The target was the MRH domain of human N-acetylglucosamine-1-phosphotransferase subunit gamma.

Target sequence: GKCFSLVESTYKYEFCPFHNVTQHEQTFRWNAYSGILGIWHEWEIANNTFTGMWMRDGDACRSRSRQSKVELACGKSNRLAHVSEPSTCVYALTFETPLVCHP

Starting minibinder sequence: DKEELRRMFDEVSRALKEDDLARAQRAFDKLEKKYNAVAASGKVSVHGIKVGYYLVKERVAALAQ

This is the structural model for those sequences.
């Protein structure tokens, strides 16, 4: 399926629905970091509404594995609009899509 | 109808998690028929699951290529 990317600072993040979330260091060095921030796990559901996608079991990180939560937000097109790391090894992504906009 | 649609979404989602393309396609074919019937009926809103339907559809279609 289609993947969506966002370049932020020295990293490119890639979200591939039902596959994974990855992070790629944007450098010319041979040892550029590339890692899995989560693999498709399950929907986040509230009030019978799909509100997000959990991506778990990514690359090892301390005593845990990396994981990502992808929030679904109303937008004009399908795009990865924001990425942050609110706590170590836990990533928060915002995926904008017209499919969740209220009429 | 909502419970049946959720169960169908769970089946497709599980097949996609396991990278089982044949199973995902078969499960999606069933989901597509039910989703379209419910949406066309107008009796029950599909708004809350619409994003799930189209993202799954896109993924399954891409795997078939």
């Amino acid at each position: 399926g289609k993947c969506f990317s966002l370049v932020e600072s020295t990293y490119k993040y890639e979200f591939c629905p039902f596959h994974n979330v990855t992070q790629h260091e944007q450098t010319f060095r041979w040892n550029a970091y590339s890692g899995i921030l989560g693999i498709w796990h399950e929907w986040e559901i509230a009030n019978n509404t799909f509100t997000g996608m959990w991506m778990r079991d990514g690359d090892a990180c301390r005593s845990r594995s990396r994981q990502s939560k992808v929030e679904l937000a109303c937008g004009k097109s399908n795009r990865l609009a924001h990425v942050s790391e609110p706590s170590t090894c836990v990533y928060a992504l915002t995926f904008e899509t017209p499919l969740v906009c209220h009429p | 109808d909502k419970e049946e649609l959720r169960r169908m979404f769970d089946e497709v989602s599980r097949a996609l998690k396991e990278d089982d393309l044949a199973r995902a396609q078969r499960a999606f074919d069933k989901l597509e028929k039910k989703y379209n019937a419910v949406a066309a009926s107008g009796k029950v809103s599909v708004h809350g699951i619409k994003v799930g339907y189209y993202l799954v559809k896109e993924r399954v279609a891409a795997l078939a290529q």

Every structure and every effect on binding described here was computed, not measured in an experiment.

## Step 1: G52Y

G52, on the binder's third helix, lay lightly against target W43 and F50. The modeled complex suggested that G52Y greatly loosened binding versus the starting design, which remained the running best. The tyrosine reached target F18, W43, F50, M53 and L72, but binder S13 lost its hydrogen bonds to target W40 and W43. The ring probably wedged a close-fitting interface apart.

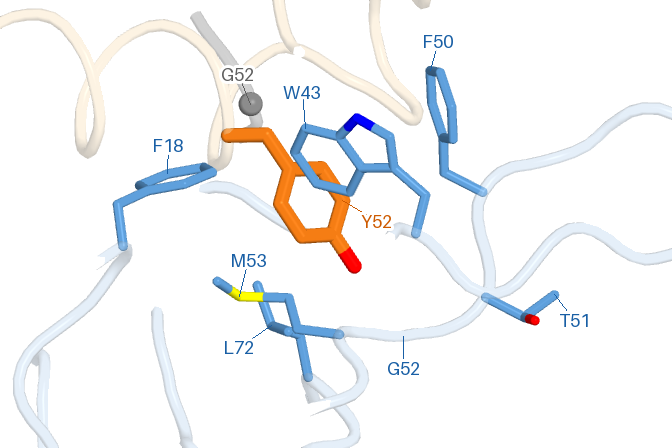
G52Y near target F18, W43 and F50, with the old side chain gray, the new one orange and target residues blue. In every panel, a dashed line is a polar contact in that particular model; the text follows the consensus of the predictions, so the two can differ.

## Step 2: V51I

Binder V51, in helix 3, nestled among target L72, L99 and V100. With V51I, the binder was predicted to end up binding far worse. Isoleucine kept those neighbors and added target T97, while binder S13 again lost its hydrogen bonds. This hydrophobic patch may have had no room for even one extra carbon.

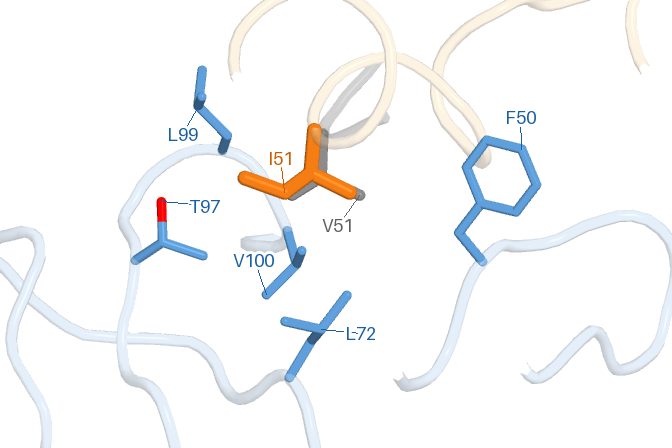
V51I among target L72, T97, L99 and V100.

## Step 3: K50G

Next door, binder K50 rested against target L99. The K50G variant was expected to bind much less tightly than the running best. It could not be placed reliably on the target, so the reason was uncertain, but glycine removes the side chain and tends to destabilize a helix.

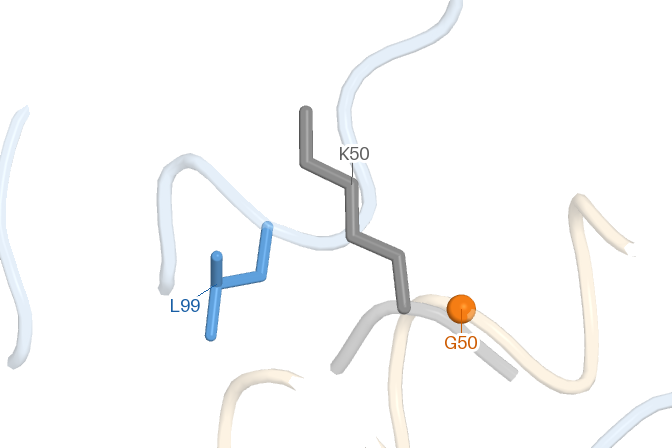
K50G beside target L99.

## Step 4: G48I

Binder G48, in helix 3, shared a backbone-to-backbone hydrogen bond with target F50. G48I came out as a predicted downgrade to binding. Isoleucine touched target F50 and T51, but the binder shifted and the backbone bond disappeared. A branched side chain may have prevented the close approach that bond required.

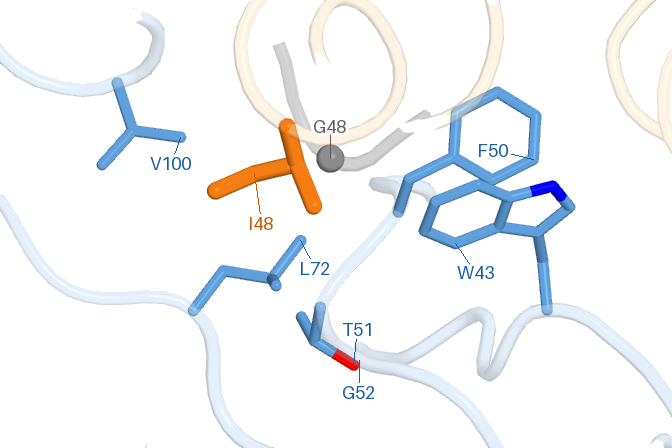
G48I near target F50 and T51, with the old binder laid onto the new pose.

## Step 5: K17I

In helix 1, binder K17 leaned on target W40 and hydrogen-bonded to H41. Set side by side, the K17I variant and the running best were predicted to bind about equally. Isoleucine kept the W40 contact without the hydrogen bond, suggesting that this bond was dispensable.

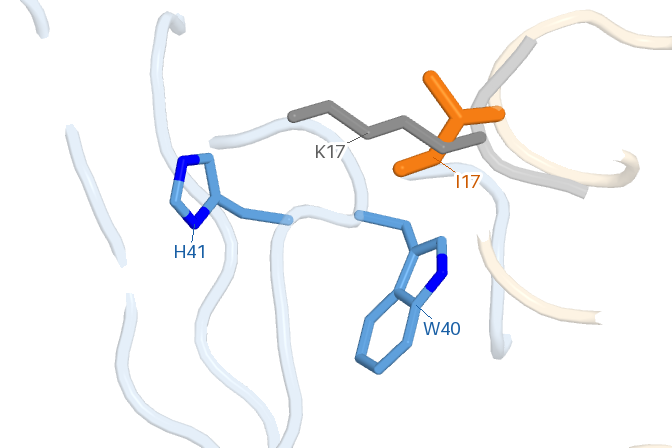
K17I beside target W40 and H41.

## Step 6: R6S, V51L and A62Y

Binder R6, in helix 1, hydrogen-bonded to target N48. In helix 3, V51 met target L72, L99 and V100, and A62 grazed target G1. Modeling suggested that R6S, V51L and A62Y together sharply loosened binding. No trustworthy arrangement emerged. Step 2 made the enlargement of V51 a suspect, though no mutation could be singled out.

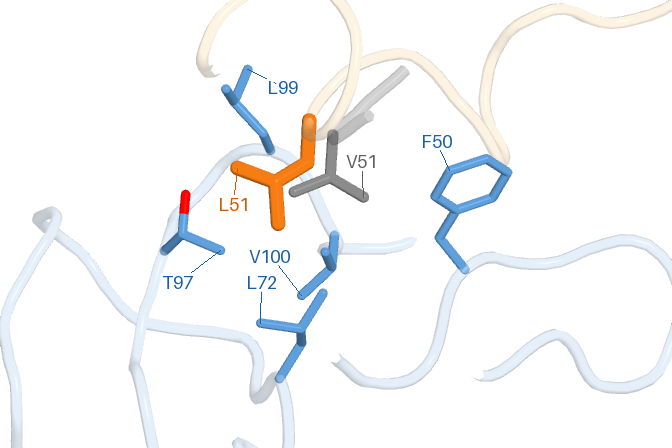
V51L among target L72, L99 and V100.

## Step 7: G48R

G48R replaced the binder glycine whose backbone bonded to target F50. In the prediction, the binder ended up binding about as well as before. That bond was lost, but arginine hydrogen-bonded to the backbone of target N47 and lay along N48 and T49. Its flexible, polar side chain may have compensated where isoleucine could not.

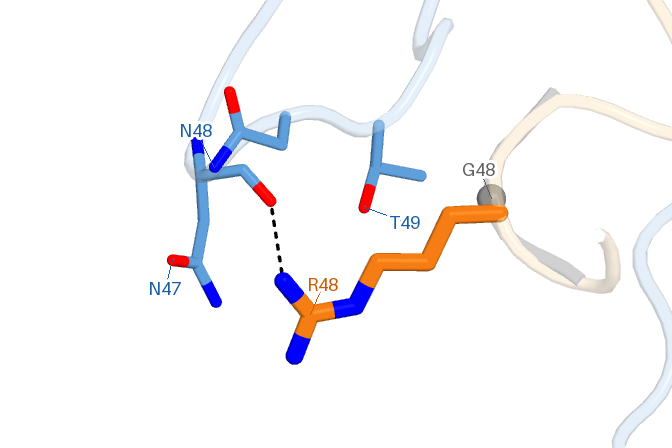
G48R beside target N47, N48 and T49.

## Step 8: R59E

Binder R59, late in helix 3, touched target F18. R59E was a predicted upgrade to binding and was carried forward in the running best. Glutamate kept the F18 contact, met target G1 and hydrogen-bonded to the backbone of target K2. A negative charge plausibly suited the target chain's amino end and its lysine better than a positive one.

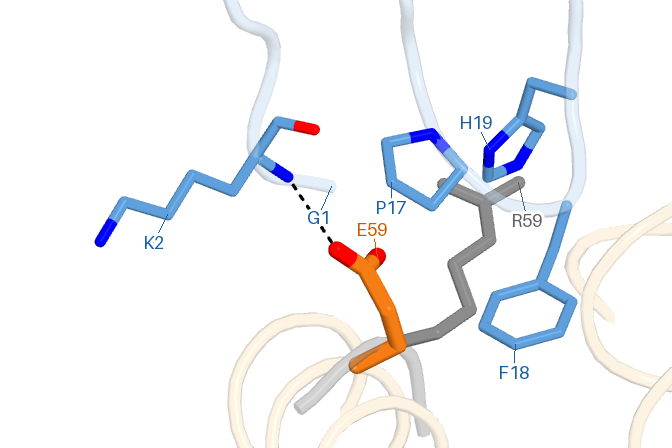
R59E near target G1, K2 and F18.

## Step 9: F9I, K17R and I49Q

Binder F9 in helix 1 and I49 in helix 3 both pressed on target F50, while binder K17 touched target W40. The variant with F9I, K17R and I49Q was expected to bind more tightly, and it became the running best.

I9 met both W43 and F50 on the target, and R17 touched target W40 and hydrogen-bonded to H41. Q49 kept its F50 contact and added a hydrogen bond to the backbone of target N48. Better packing and added polar contacts may both have helped, but the credit could not be divided.

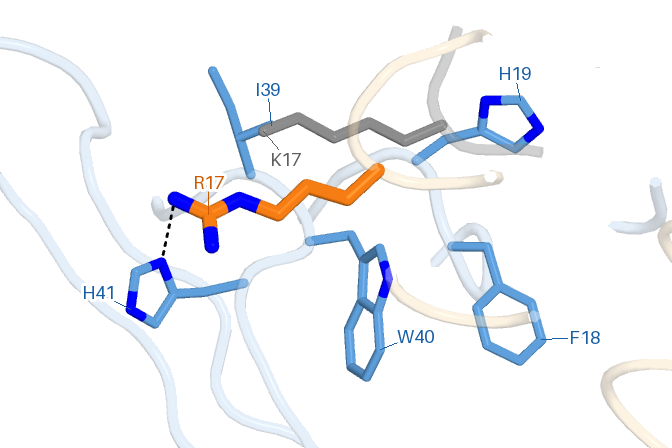
K17R beside target W40 and H41.

## Step 10: Y54V

Binder Y54, in helix 3, lay against target L99. Between the Y54V variant and the running best, predicted binding was about the same. Valine still reached L99, so a modest hydrophobic side chain was apparently enough.

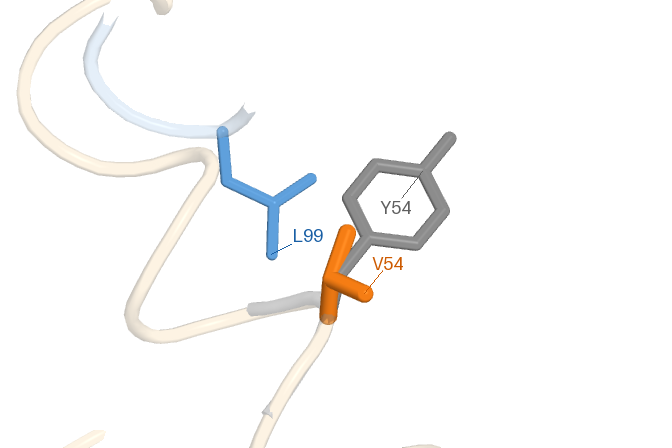
Y54V beside target L99.

## Step 11: G48L

Binder G48 still made its backbone bond to target F50. The modeled complex suggested that G48L loosened binding. Leucine only brushed target T49, F50 and H102, the backbone bond vanished, and binder H47 let go of target H102. Like isoleucine, it seemed to give up a hydrogen bond without its side chain offering another.

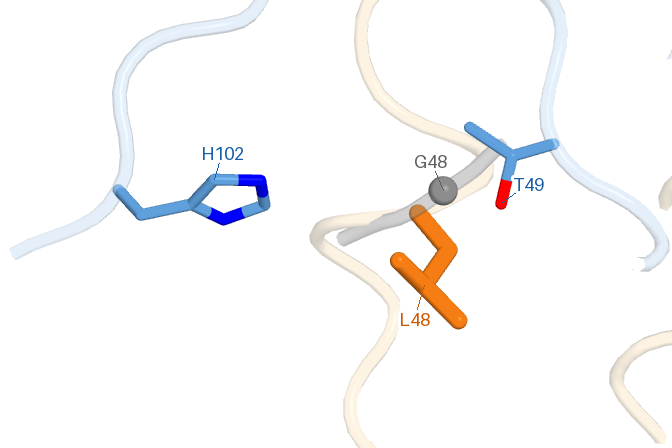
G48L near target T49 and H102.

## Step 12: R6V, S13W and V51D

Binder R6 contacted target I45, N48 and F50, while S13, also in helix 1, hydrogen-bonded to target W40 and W43. Binder V51 sat among target L72, L99 and V100. With R6V, S13W and V51D, the binder was predicted to bind far worse. No dependable complex was available to explain why. A charge in the hydrophobic patch and a bulky ring in serine's place were both plausible causes.

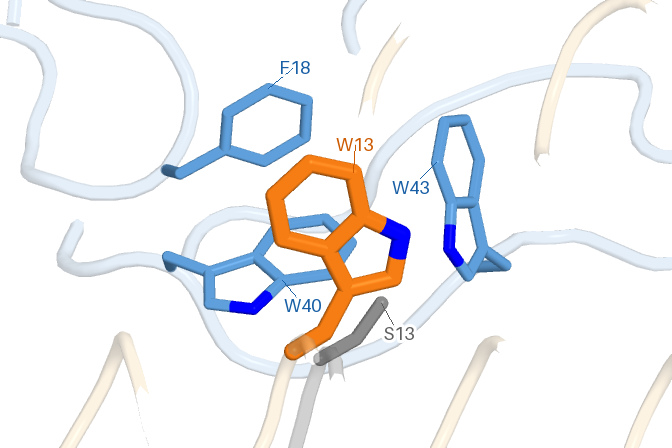
S13W near target F18, W40 and W43.

## Step 13: L16I, R17M and L55F

Binder L16 in helix 1 and L55 in helix 3 touched target F18, and binder R17 engaged target W40 and H41. Together, L16I, R17M and L55F were roughly neutral for predicted binding. I16 kept F18, M17 kept only W40, and F55 spread across target P17, F18, W43, M53, F95 and L99. Binder S13 lost its hold on W40, so gains and losses may have canceled.

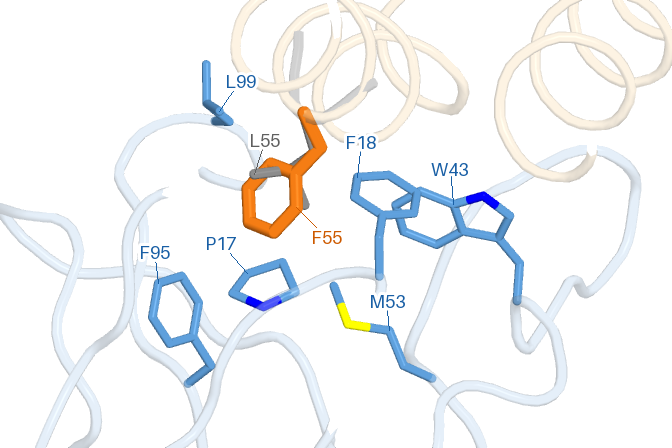
L55F among target P17, F18, W43, M53, F95 and L99.

## Step 14: K50L

Binder K50 rested on target L99. Taken alone, K50L was expected to make the binder hold slightly less tightly than the running best. Leucine preserved the L99 contact, while binder H47 traded target H102 for C101 and P103. Given the much larger penalty for glycine, having a substantial side chain here probably mattered more than its charge.

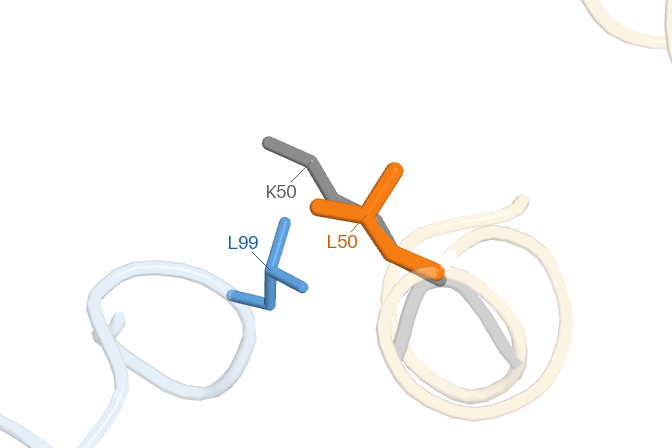
K50L beside target L99.

## Step 15: V56A

Binder V56, in helix 3, contacted target F18. The V56A variant and the running best came out about level in predicted binding. Alanine only skimmed F18, suggesting that valine's contact had contributed little.

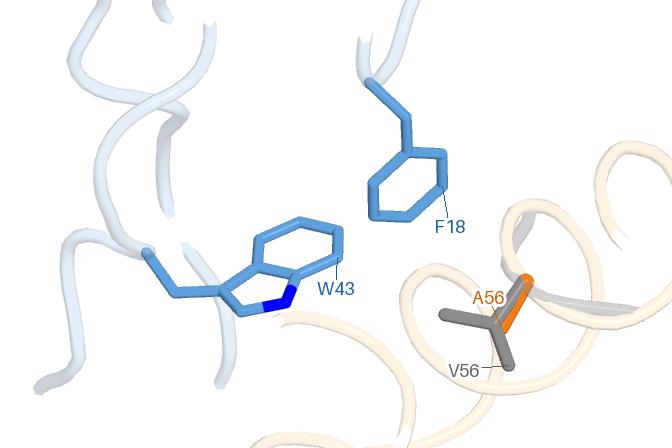
V56A near target F18 and W43.

## Step 16: E3R, R17K and V56A

Binder E3, early in helix 1, grazed target N48. R17 engaged target W40 and H41, and V56 touched target F18. Modeling suggested that E3R, R17K and V56A together loosened binding. R3 and A56 made only faint contact, while K17 lost H41 and bonded to the W40 backbone instead. Since V56A alone had been neutral, the other mutations or the combination were the likelier cause.

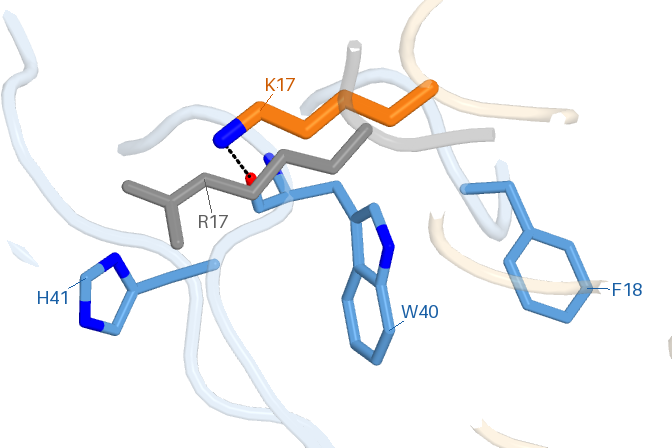
R17K beside target W40 and H41.

## Step 17: R6V

Binder R6 lay against target I45, N48 and F50 and hydrogen-bonded to N48. With R6V alone, the binder was predicted to end up binding better, and the mutation joined the running best. Valine kept those neighbors without the hydrogen bond, and binder S13 gained packing against target W43. A compact hydrophobic residue probably suited I45 and F50 better than a long, charged one. This also pointed away from R6V as the culprit in step 12.

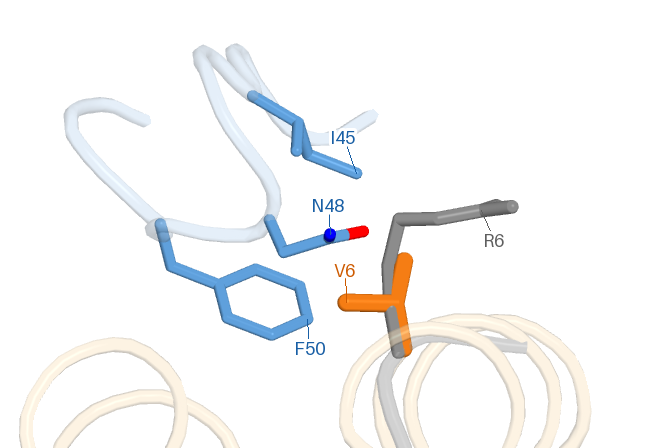
R6V among target I45, N48 and F50.

## Step 18: V56Y

Binder V56 still touched target F18. V56Y amounted to a downgrade in predicted binding. Tyrosine kept F18 and hydrogen-bonded to target W43, but binder V6 lost target I45, I9 lost target W43, and S13 lost its backbone bond with target W40. The large ring may have crowded helix 1 out of position.

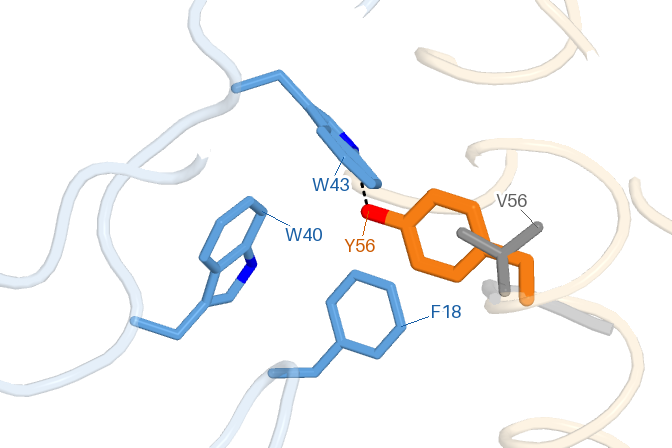
V56Y near target F18, W40 and W43.

## Step 19: K2L, V6I and Q49L

Binder K2, in helix 1, touched target N48, and V6 met target I45, N48 and F50. Binder Q49 touched F50 and bonded to the N48 backbone. The variant with K2L, V6I and Q49L was predicted to bind about the same as the running best, which stayed in place. L2 scarcely reached N48, I6 lost I45, and L49 kept F50 without the hydrogen bond. These contacts did not explain why the losses were tolerated.

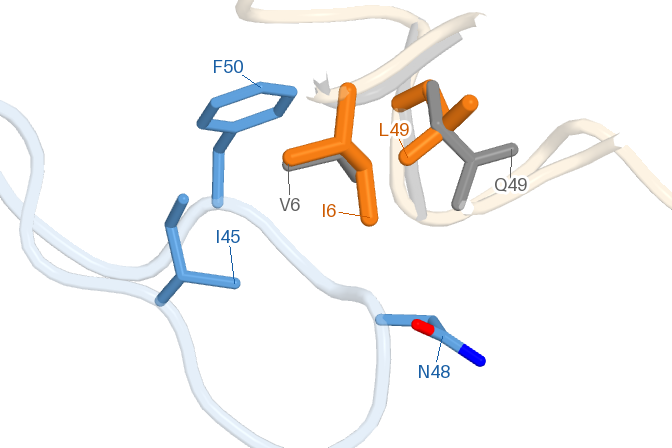
V6I and Q49L near target I45, N48 and F50.

## What the target wants from a binder

The overall best was the step 17 design, carrying R6V, F9I, K17R, I49Q and R59E. It was predicted to bind far better than the start, with a confidently modeled interface.

Final sequence: DKEELVRMIDEVSRALREDDLARAQRAFDKLEKKYNAVAASGKVSVHGQKVGYYLVKEEVAALAQ

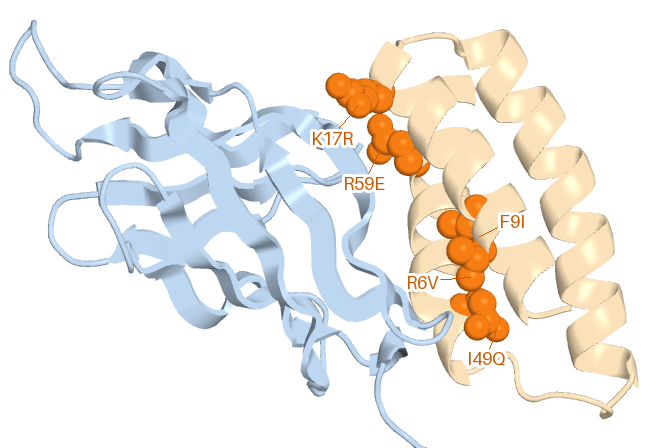
The whole final complex, with the target pale blue, the binder pale orange and side chains that differ from the start as orange spheres.

The predictions favored two helices fitted closely against a largely hydrophobic surface. On binder helix 1, that meant compact hydrophobic residues at 6 and 9 against target I45, W43 and F50, and a small serine at 13 bonding to target W40 and W43. Position 17 kept contact with W40 through several different side chains.

On helix 3, they favored glycine at 48 for its backbone bond to target F50, although arginine was tolerated. They also favored a long side chain at 50, valine at 51 among target L72, L99 and V100, glycine at 52, and glutamate at 59 near the target chain's amino end. Hydrophobic residues at binder positions 16 and 55 covered target F18, while 54 and 56 could shrink at little cost.

The mutations to avoid, by these predictions, were branched hydrophobic residues at 48, glycine at 50, extra bulk at 51, and tyrosine at 52 or 56. A larger side chain often gained contacts of its own while costing the binder others elsewhere.